Q: The site on this PilN domain-containing protein from a Deltaproteobacteria bacterium sets a largely hydrophobic helix face beside an exposed strand edge. How does a 90-residue minibinder cover the nonpolar side chains while satisfying the polar backbone?
The target is: MIDDLTKKKVGPVKIMESLSLATPARLWLTEFRESGGNLTLAGLAVDNQTVADFLKSLATSAYFANVDLVETTQVEQEGVPLKKFSIRSQLLYQAALPPASPQKPAAPPAPAKGGK
The starting binder is: SPPNRMKAVINGKTYLLEADIKENGMIVKMLPEDPEDAPADEDENEYRLSFKDRIARITRGGKVKEFGFPPELFEKRPLLFFLYALFRFN

Predicted complex (target, then binder):
Amino acid sequence: MIDDLTKKKVGPVKIMESLSLATPARLWLTEFRESGGNLTLAGLAVDNQTVADFLKSLATSAYFANVDLVETTQVEQEGVPLKKFSIRSQLLYQAALPPASPQKPAAPPAPAKGGK
Amino acid sequence: SPPNRMKAVINGKTYLLEADIKENGMIVKMLPEDPEDAPADEDENEYRLSFKDRIARITRGGKVKEFGFPPELFEKRPLLFFLYALFRFN
């Protein structure tokens, strides 16, 4: 029953949850690229303000660092002008847990020495 | 219409995701762009997701996983929800 001792990939789950909640209604993703903690997102939005709102939402999350707008261009889809965007970020898998350090009032964390 | 297609690059492999949204779930085909990455059995390219009482059940090739989820994750962004479910499945 060793699996119970791992973090069970909680970080990726929390990251996807945060990404979905941060995505504005008038923005939709067309590409999700993740490799080694490097995230690239591409998609379409109705205007630049919507893209800016998405960037702000990502930047306020504990799971995304160095959120950068790489590119925006105007495109036309079915006669409607849209903003095609690309965003890069680093994912904070290991820092995704709350930084609730017990150092101020609590005893030091239990040492890992007890586990094999 | 909501976007039901997305390209995903995960661990260096590229997939085309295509969702067929159902009333209480969805069926997602996860087709590798490189044919050499395709599973031998075509059934293994397809994930079935069903939702009941804030529980999602994801099935592929006989393997089943269940997990709780906030319903708004699916309703707004079905394919982002699929990626969420995929990480829980593996």

A: Its first strand pairs with the target's strand from T30 to E34, its helix lies against target P12, V13, M16 and L19, and a loop reaches toward target T23 and P24. All structures and outcomes here are computed, so each verdict comes from a model and none from an experiment.

Q: What does R77->K + L83->A do to the starting binder?

A: Binder R77, in the loop, hydrogen bonds to the backbone of target T23, P24 and L27, while helix residue L83 rests on target M16 and F32. The pair is predicted to be very damaging. The model cannot place this mutant reliably, so its contacts are unknown. Lysine offers fewer hydrogen bond donors and alanine less nonpolar surface, but their effects cannot be separated.

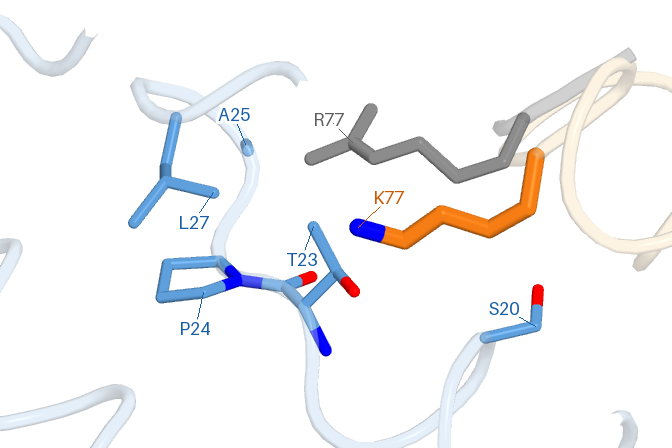
R77->K, overlaid on the earlier pose near target T23, P24 and L27, with the old side chain gray, the new one orange and target residues blue. These views use one predicted model apiece and draw its polar contacts as dashes; the text goes by what most predictions agree on, which may be fewer bonds.

Q: And L73->A, also on the starting binder?

A: Binder L73 is a loop residue lying against target E17 and L21. The mutant is a better predicted binder and becomes the running best. A73 still touches target L21 and forms a backbone hydrogen bond to S20. The binder shifts, bringing its P70 onto target E17, F74 onto M16 and P2 onto W28, while its N11 loses a backbone bond to target E34. The smaller side chain probably lets the loop settle closer.

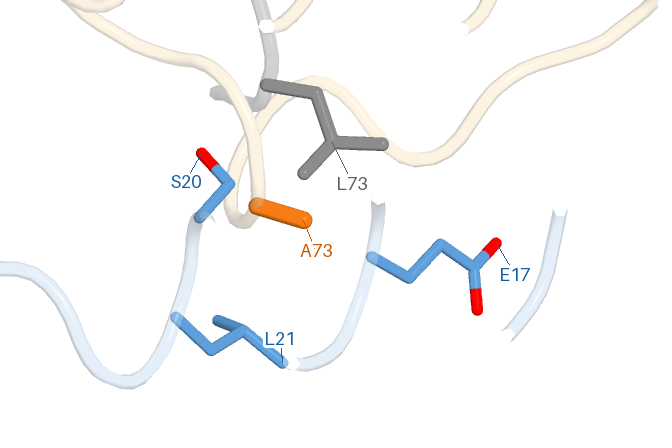
L73->A beside target E17, S20 and L21.

Q: With A73 in place, how does R77->Q + Y84->A fare?

A: Binder R77 now bonds to the backbone of target T23 and P24, and Y84, on the binder helix, covers target V13, M16 and E17. This mutant comes out far behind in the prediction. Q77 touches target T23 and bonds to the L27 backbone, A84 reaches only M16, and binder A73 and F74 lose packing against the target helix. Either mutation could be responsible.

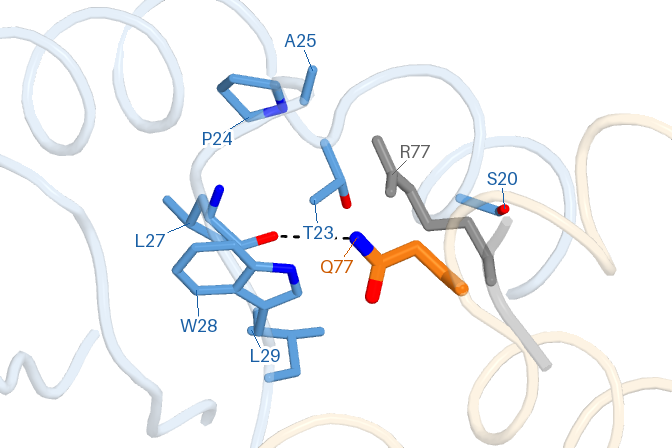
R77->Q among target T23, P24, A25 and L27.

Q: What about R77->Q alone?

A: It replaces the same arginine at target T23 and P24, and is inferior to the running best by the score, though less severely than the pair. Glutamine bonds to the backbone of target P24 and L27, but binder P70 leaves target E17, and A73 leaves S20 and L21. Arginine's length and positive charge may suit these backbone carbonyls while holding the loop in a more favorable position.

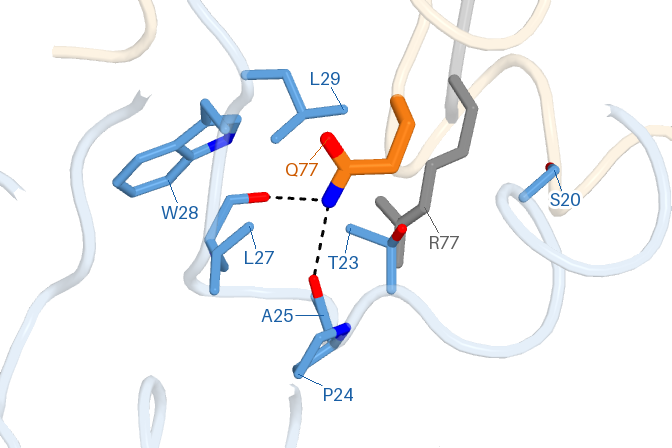
R77->Q with target S20, T23, P24 and L27.

Q: And Y84->A alone?

A: Removing the binder ring that spans target V13, M16 and E17 gives a far poorer predicted binder. Alanine retains only target M16, the pose moves, and binder P70 and F74 lose contacts with the target helix. The tyrosine seems both to bury nonpolar surface and to support the neighboring loop.

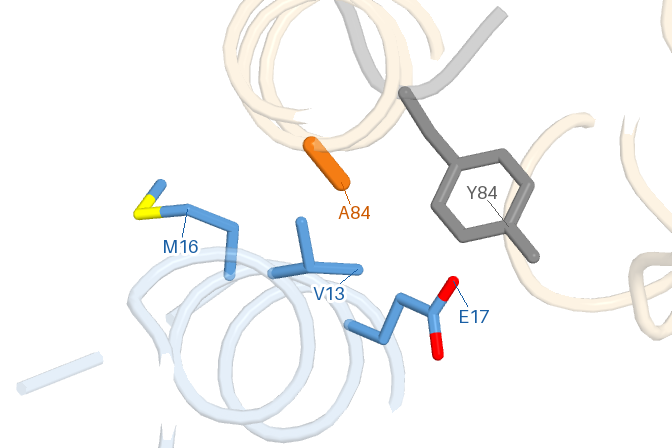
Y84->A facing target V13, M16 and E17.

Q: How does F87->S compare, one turn along the binder helix?

A: F87 sits on target P12 and M16. The mutation is predicted to be strongly damaging. Serine only grazes target P12 and V13, and binder R88 loses its contact with V13. A small polar side chain presumably leaves this hydrophobic patch poorly covered.

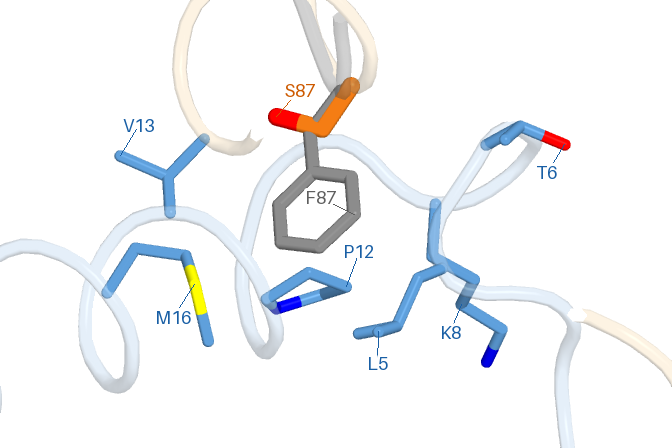
F87->S near target P12, V13 and M16.

Q: What happens with I10->L + R77->Q?

A: Binder I10, on the first strand, just brushes target E34, and R77 bonds to the backbone of target T23 and P24. The combination is predicted to be tolerated, about level with the running best, which stays. L10 packs against target F32, and Q77 again bonds to P24 and L27. Binder K76 gains target A25 as F74 loses M16. Since glutamine alone falls behind, the leucine may be compensating through its contact with target F32.

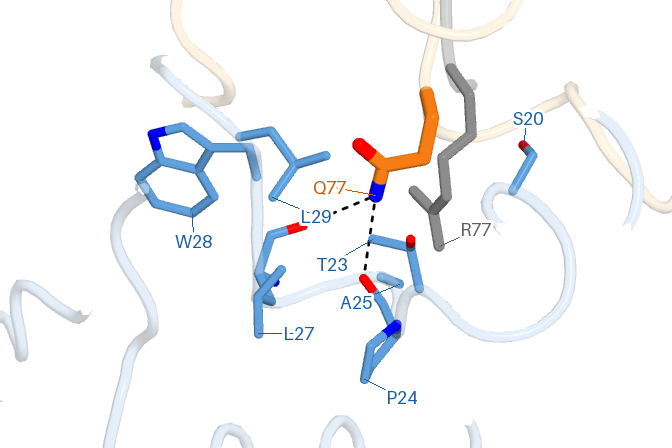
R77->Q beside target T23, P24, A25 and L27.

Q: And R5->N + I10->V?

A: Both lie on the binder's first strand, with R5 in marginal contact with target L29 and I10 with target E34. By the score, the mutant is far inferior. N5 skims target T30 and V10 still skims E34, so the contacts do not explain the drop. Neither mutation can be singled out.

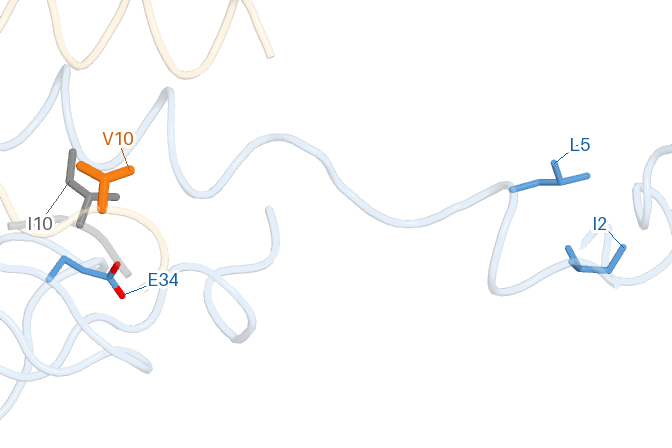
I10->V with target I2, L5 and E34.

Q: What does P3->R + Y84->A give?

A: Binder P3, in the loop before that strand, leans on target W28, and Y84 covers target V13, M16 and E17. The result comes out far behind in the prediction. R3 bonds to the backbone of target A25, but A84 keeps only M16, and binder F74 loses target M16, E17 and S20. Y84->A is very costly by itself, so it could account for the result, and the new hydrogen bond does not rescue it.

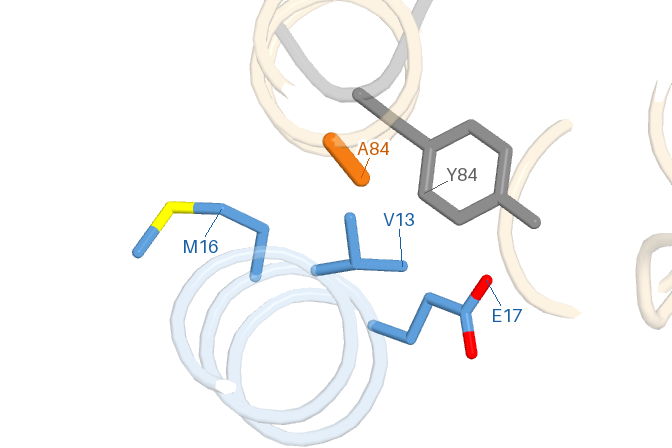
Y84->A opposite target V13, M16 and E17.

Q: How about K7->N + Y15->K?

A: Binder K7 pairs backbone to backbone with target T30 and F32 and lies against E31. Y15, on the binder's second strand, has no consistent target contact. This is a much poorer predicted binder, and the model finds no dependable placement for it. Asparagine is less suited to strands and losing tyrosine might loosen the binder's fold, but both explanations are conjecture.

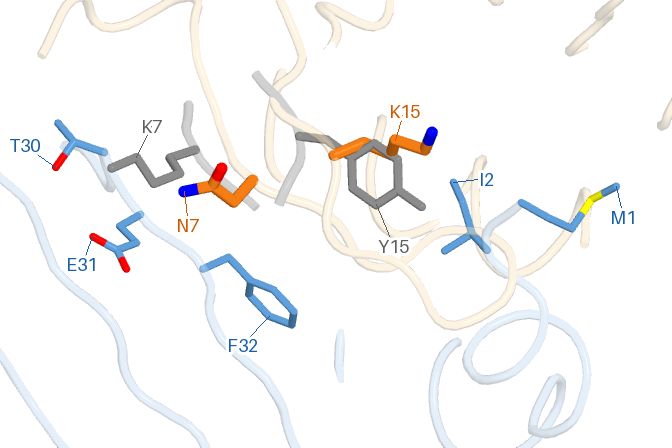
K7->N + Y15->K, overlaid on the earlier pose near target T30, E31 and F32.

Q: And Y15->L + F74->L?

A: Binder Y15 makes no lasting contact, whereas F74, in the loop, lies across target M16, E17 and S20. The pair is predicted to be damaging. L74 touches the same residues, and L15 still has no steady partner. Binder N11 regains its backbone bond to target E34 and P71 replaces P70 at target E17, but binder R88 leaves target V13 and K7 approaches the like-charged target R33. That repulsion or leucine's smaller surface may contribute, though the cause is unresolved.

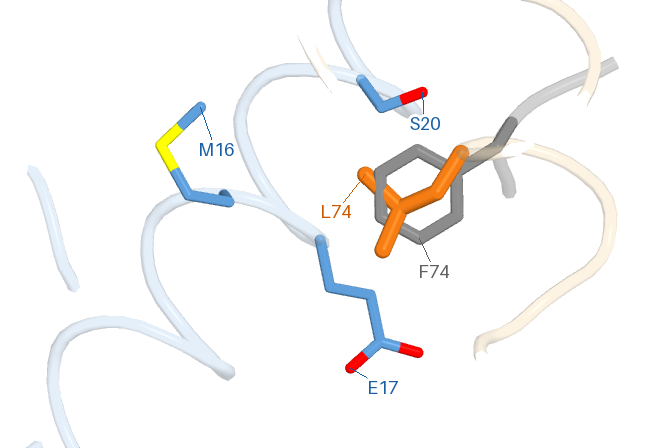
F74->L against target M16, E17 and S20.

Q: What does A8->V do?

A: Binder A8, on the pairing strand, only lightly touches target F32. Valine is tolerated in the prediction, with no real change, and is not carried forward. It packs against target F32 while binder L80 loses target M16, so the gain and the loss may cancel.

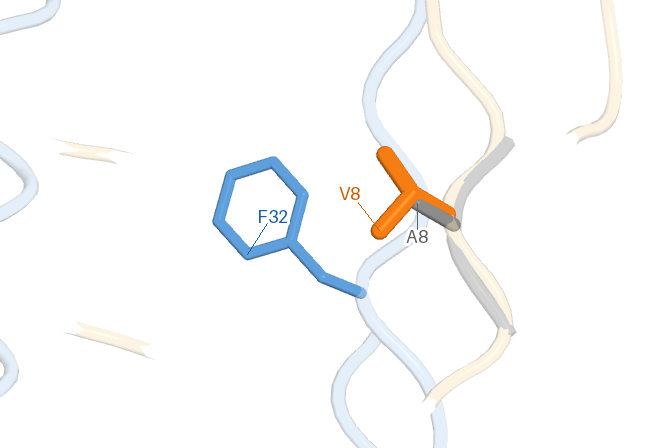
A8->V next to target F32.

Q: How does M30->Y + R77->I turn out?

A: Binder M30, on the third strand, has no regular contact with the target, and R77 bonds to the backbone of target T23 and P24. The mutant is far inferior by the score. Y30 finds no steady contact either, and I77 packs against target L19, S20, T23 and L29. The pose shifts, binder A73 and F74 lose packing, and binder K7 nears target R33. Isoleucine's side chain cannot hydrogen bond to the target backbone, a plausible cost, although Y30 may share the blame.

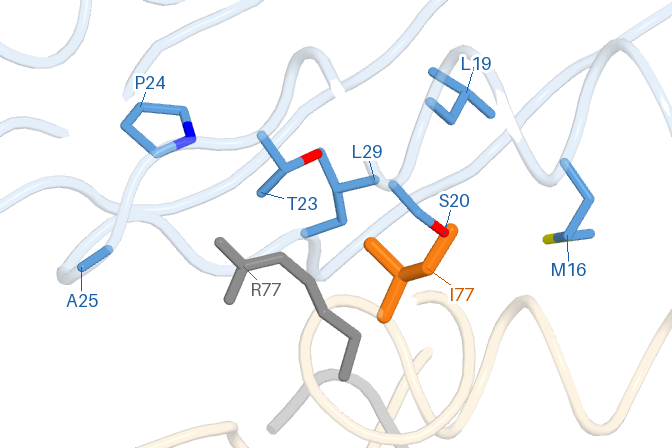
R77->I among target L19, S20, T23 and L29.

Q: What about N11->G + P70->N?

A: Both are binder loop residues: N11 grazes target E34, and P70 rests on target E17. The pair is predicted to be advantageous and becomes the running best, with A73 retained. G11 and N70 touch those same partners only faintly, so the contacts offer no explanation. Greater backbone freedom might help the loops settle, but neither mutation can be credited alone.

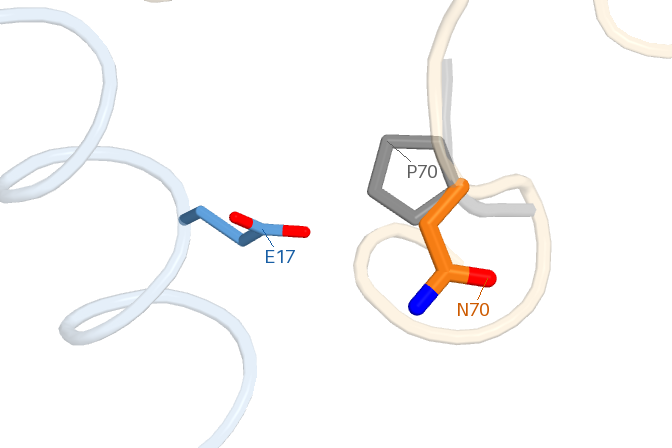
P70->N beside target E17.

Q: What does Y84->A do in this background?

A: Here binder Y84 lies on target V13 and M16. The mutant comes out far behind the running best in the prediction. Alanine still touches both, and binder R77 adds a bond to the backbone of target L27, but binder A73 loses target L21 and F74 loses M16 and E17. This again suggests that the ring's bulk helps keep the loop against the target helix.

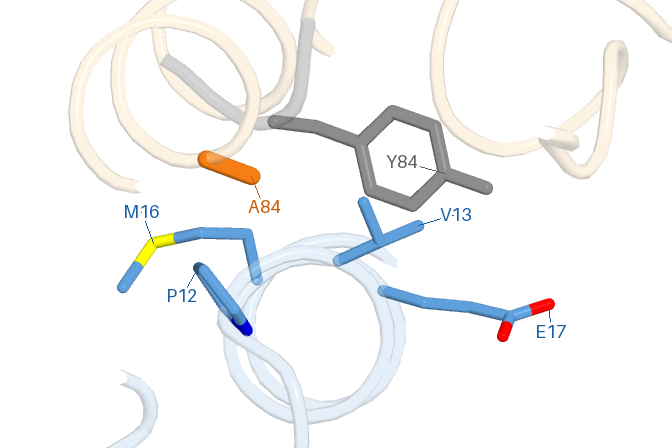
Y84->A with target P12, V13, M16 and E17.

Q: And F74->Y + F87->L?

A: Binder F74 covers target M16, E17 and S20, and F87 covers target P12 and M16. Changing both makes a far poorer predicted binder. Neither new residue holds a stable contact, although binder R77 gains the backbone of target L27. The added hydroxyl may fit poorly, or leucine may fail to fill the ring's space, and this mutant cannot distinguish the two.

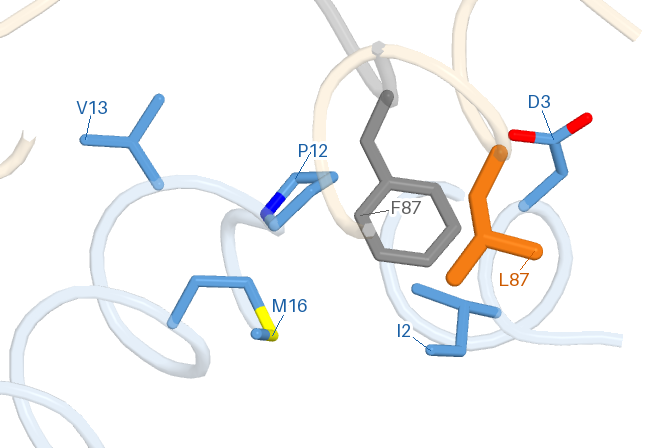
F87->L near target P12, V13 and M16.

Q: Which design is best overall?

A: The one carrying L73->A + N11->G + P70->N. It is a far better predicted binder than the start, and its interface is modelled with confidence.
Its sequence is: SPPNRMKAVIGGKTYLLEADIKENGMIVKMLPEDPEDAPADEDENEYRLSFKDRIARITRGGKVKEFGFNPEAFEKRPLLFFLYALFRFN

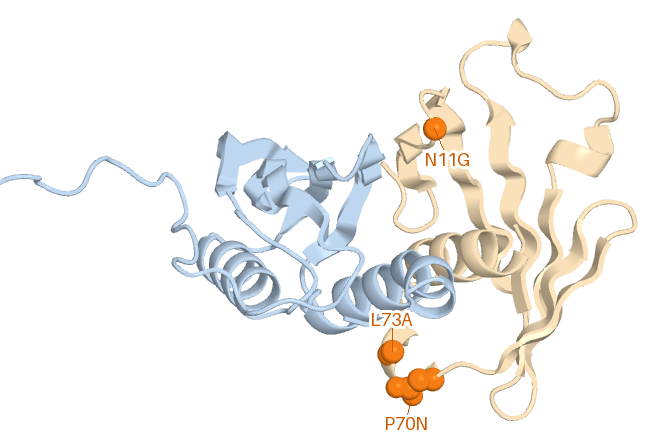
The whole final complex, with the target pale blue, the binder pale orange and the side chains that differ from the start as orange spheres.

Q: So what does this target want from a binder?

A: The predictions favor a paired strand beside a well-covered hydrophobic helix face. Binder K7 and V9 make backbone bonds to target T30, F32 and E34, with binder M6 and I10 packing alongside. Binder L80, L83, Y84, F87 and F74 surround target M16. The clearest case for large aromatic side chains is at binder positions 84 and 87, where alanine and serine respectively are very costly.

In the binder loop, the predictions favor a small residue at 73, next to target S20 and L21, and arginine at 77 for the backbone of target T23 and P24. Glycine at 11 and asparagine at 70 are supported only as a pair. They argue against stripping the rings from the helix, or accepting an extra contact at the expense of the loop's fit against the target.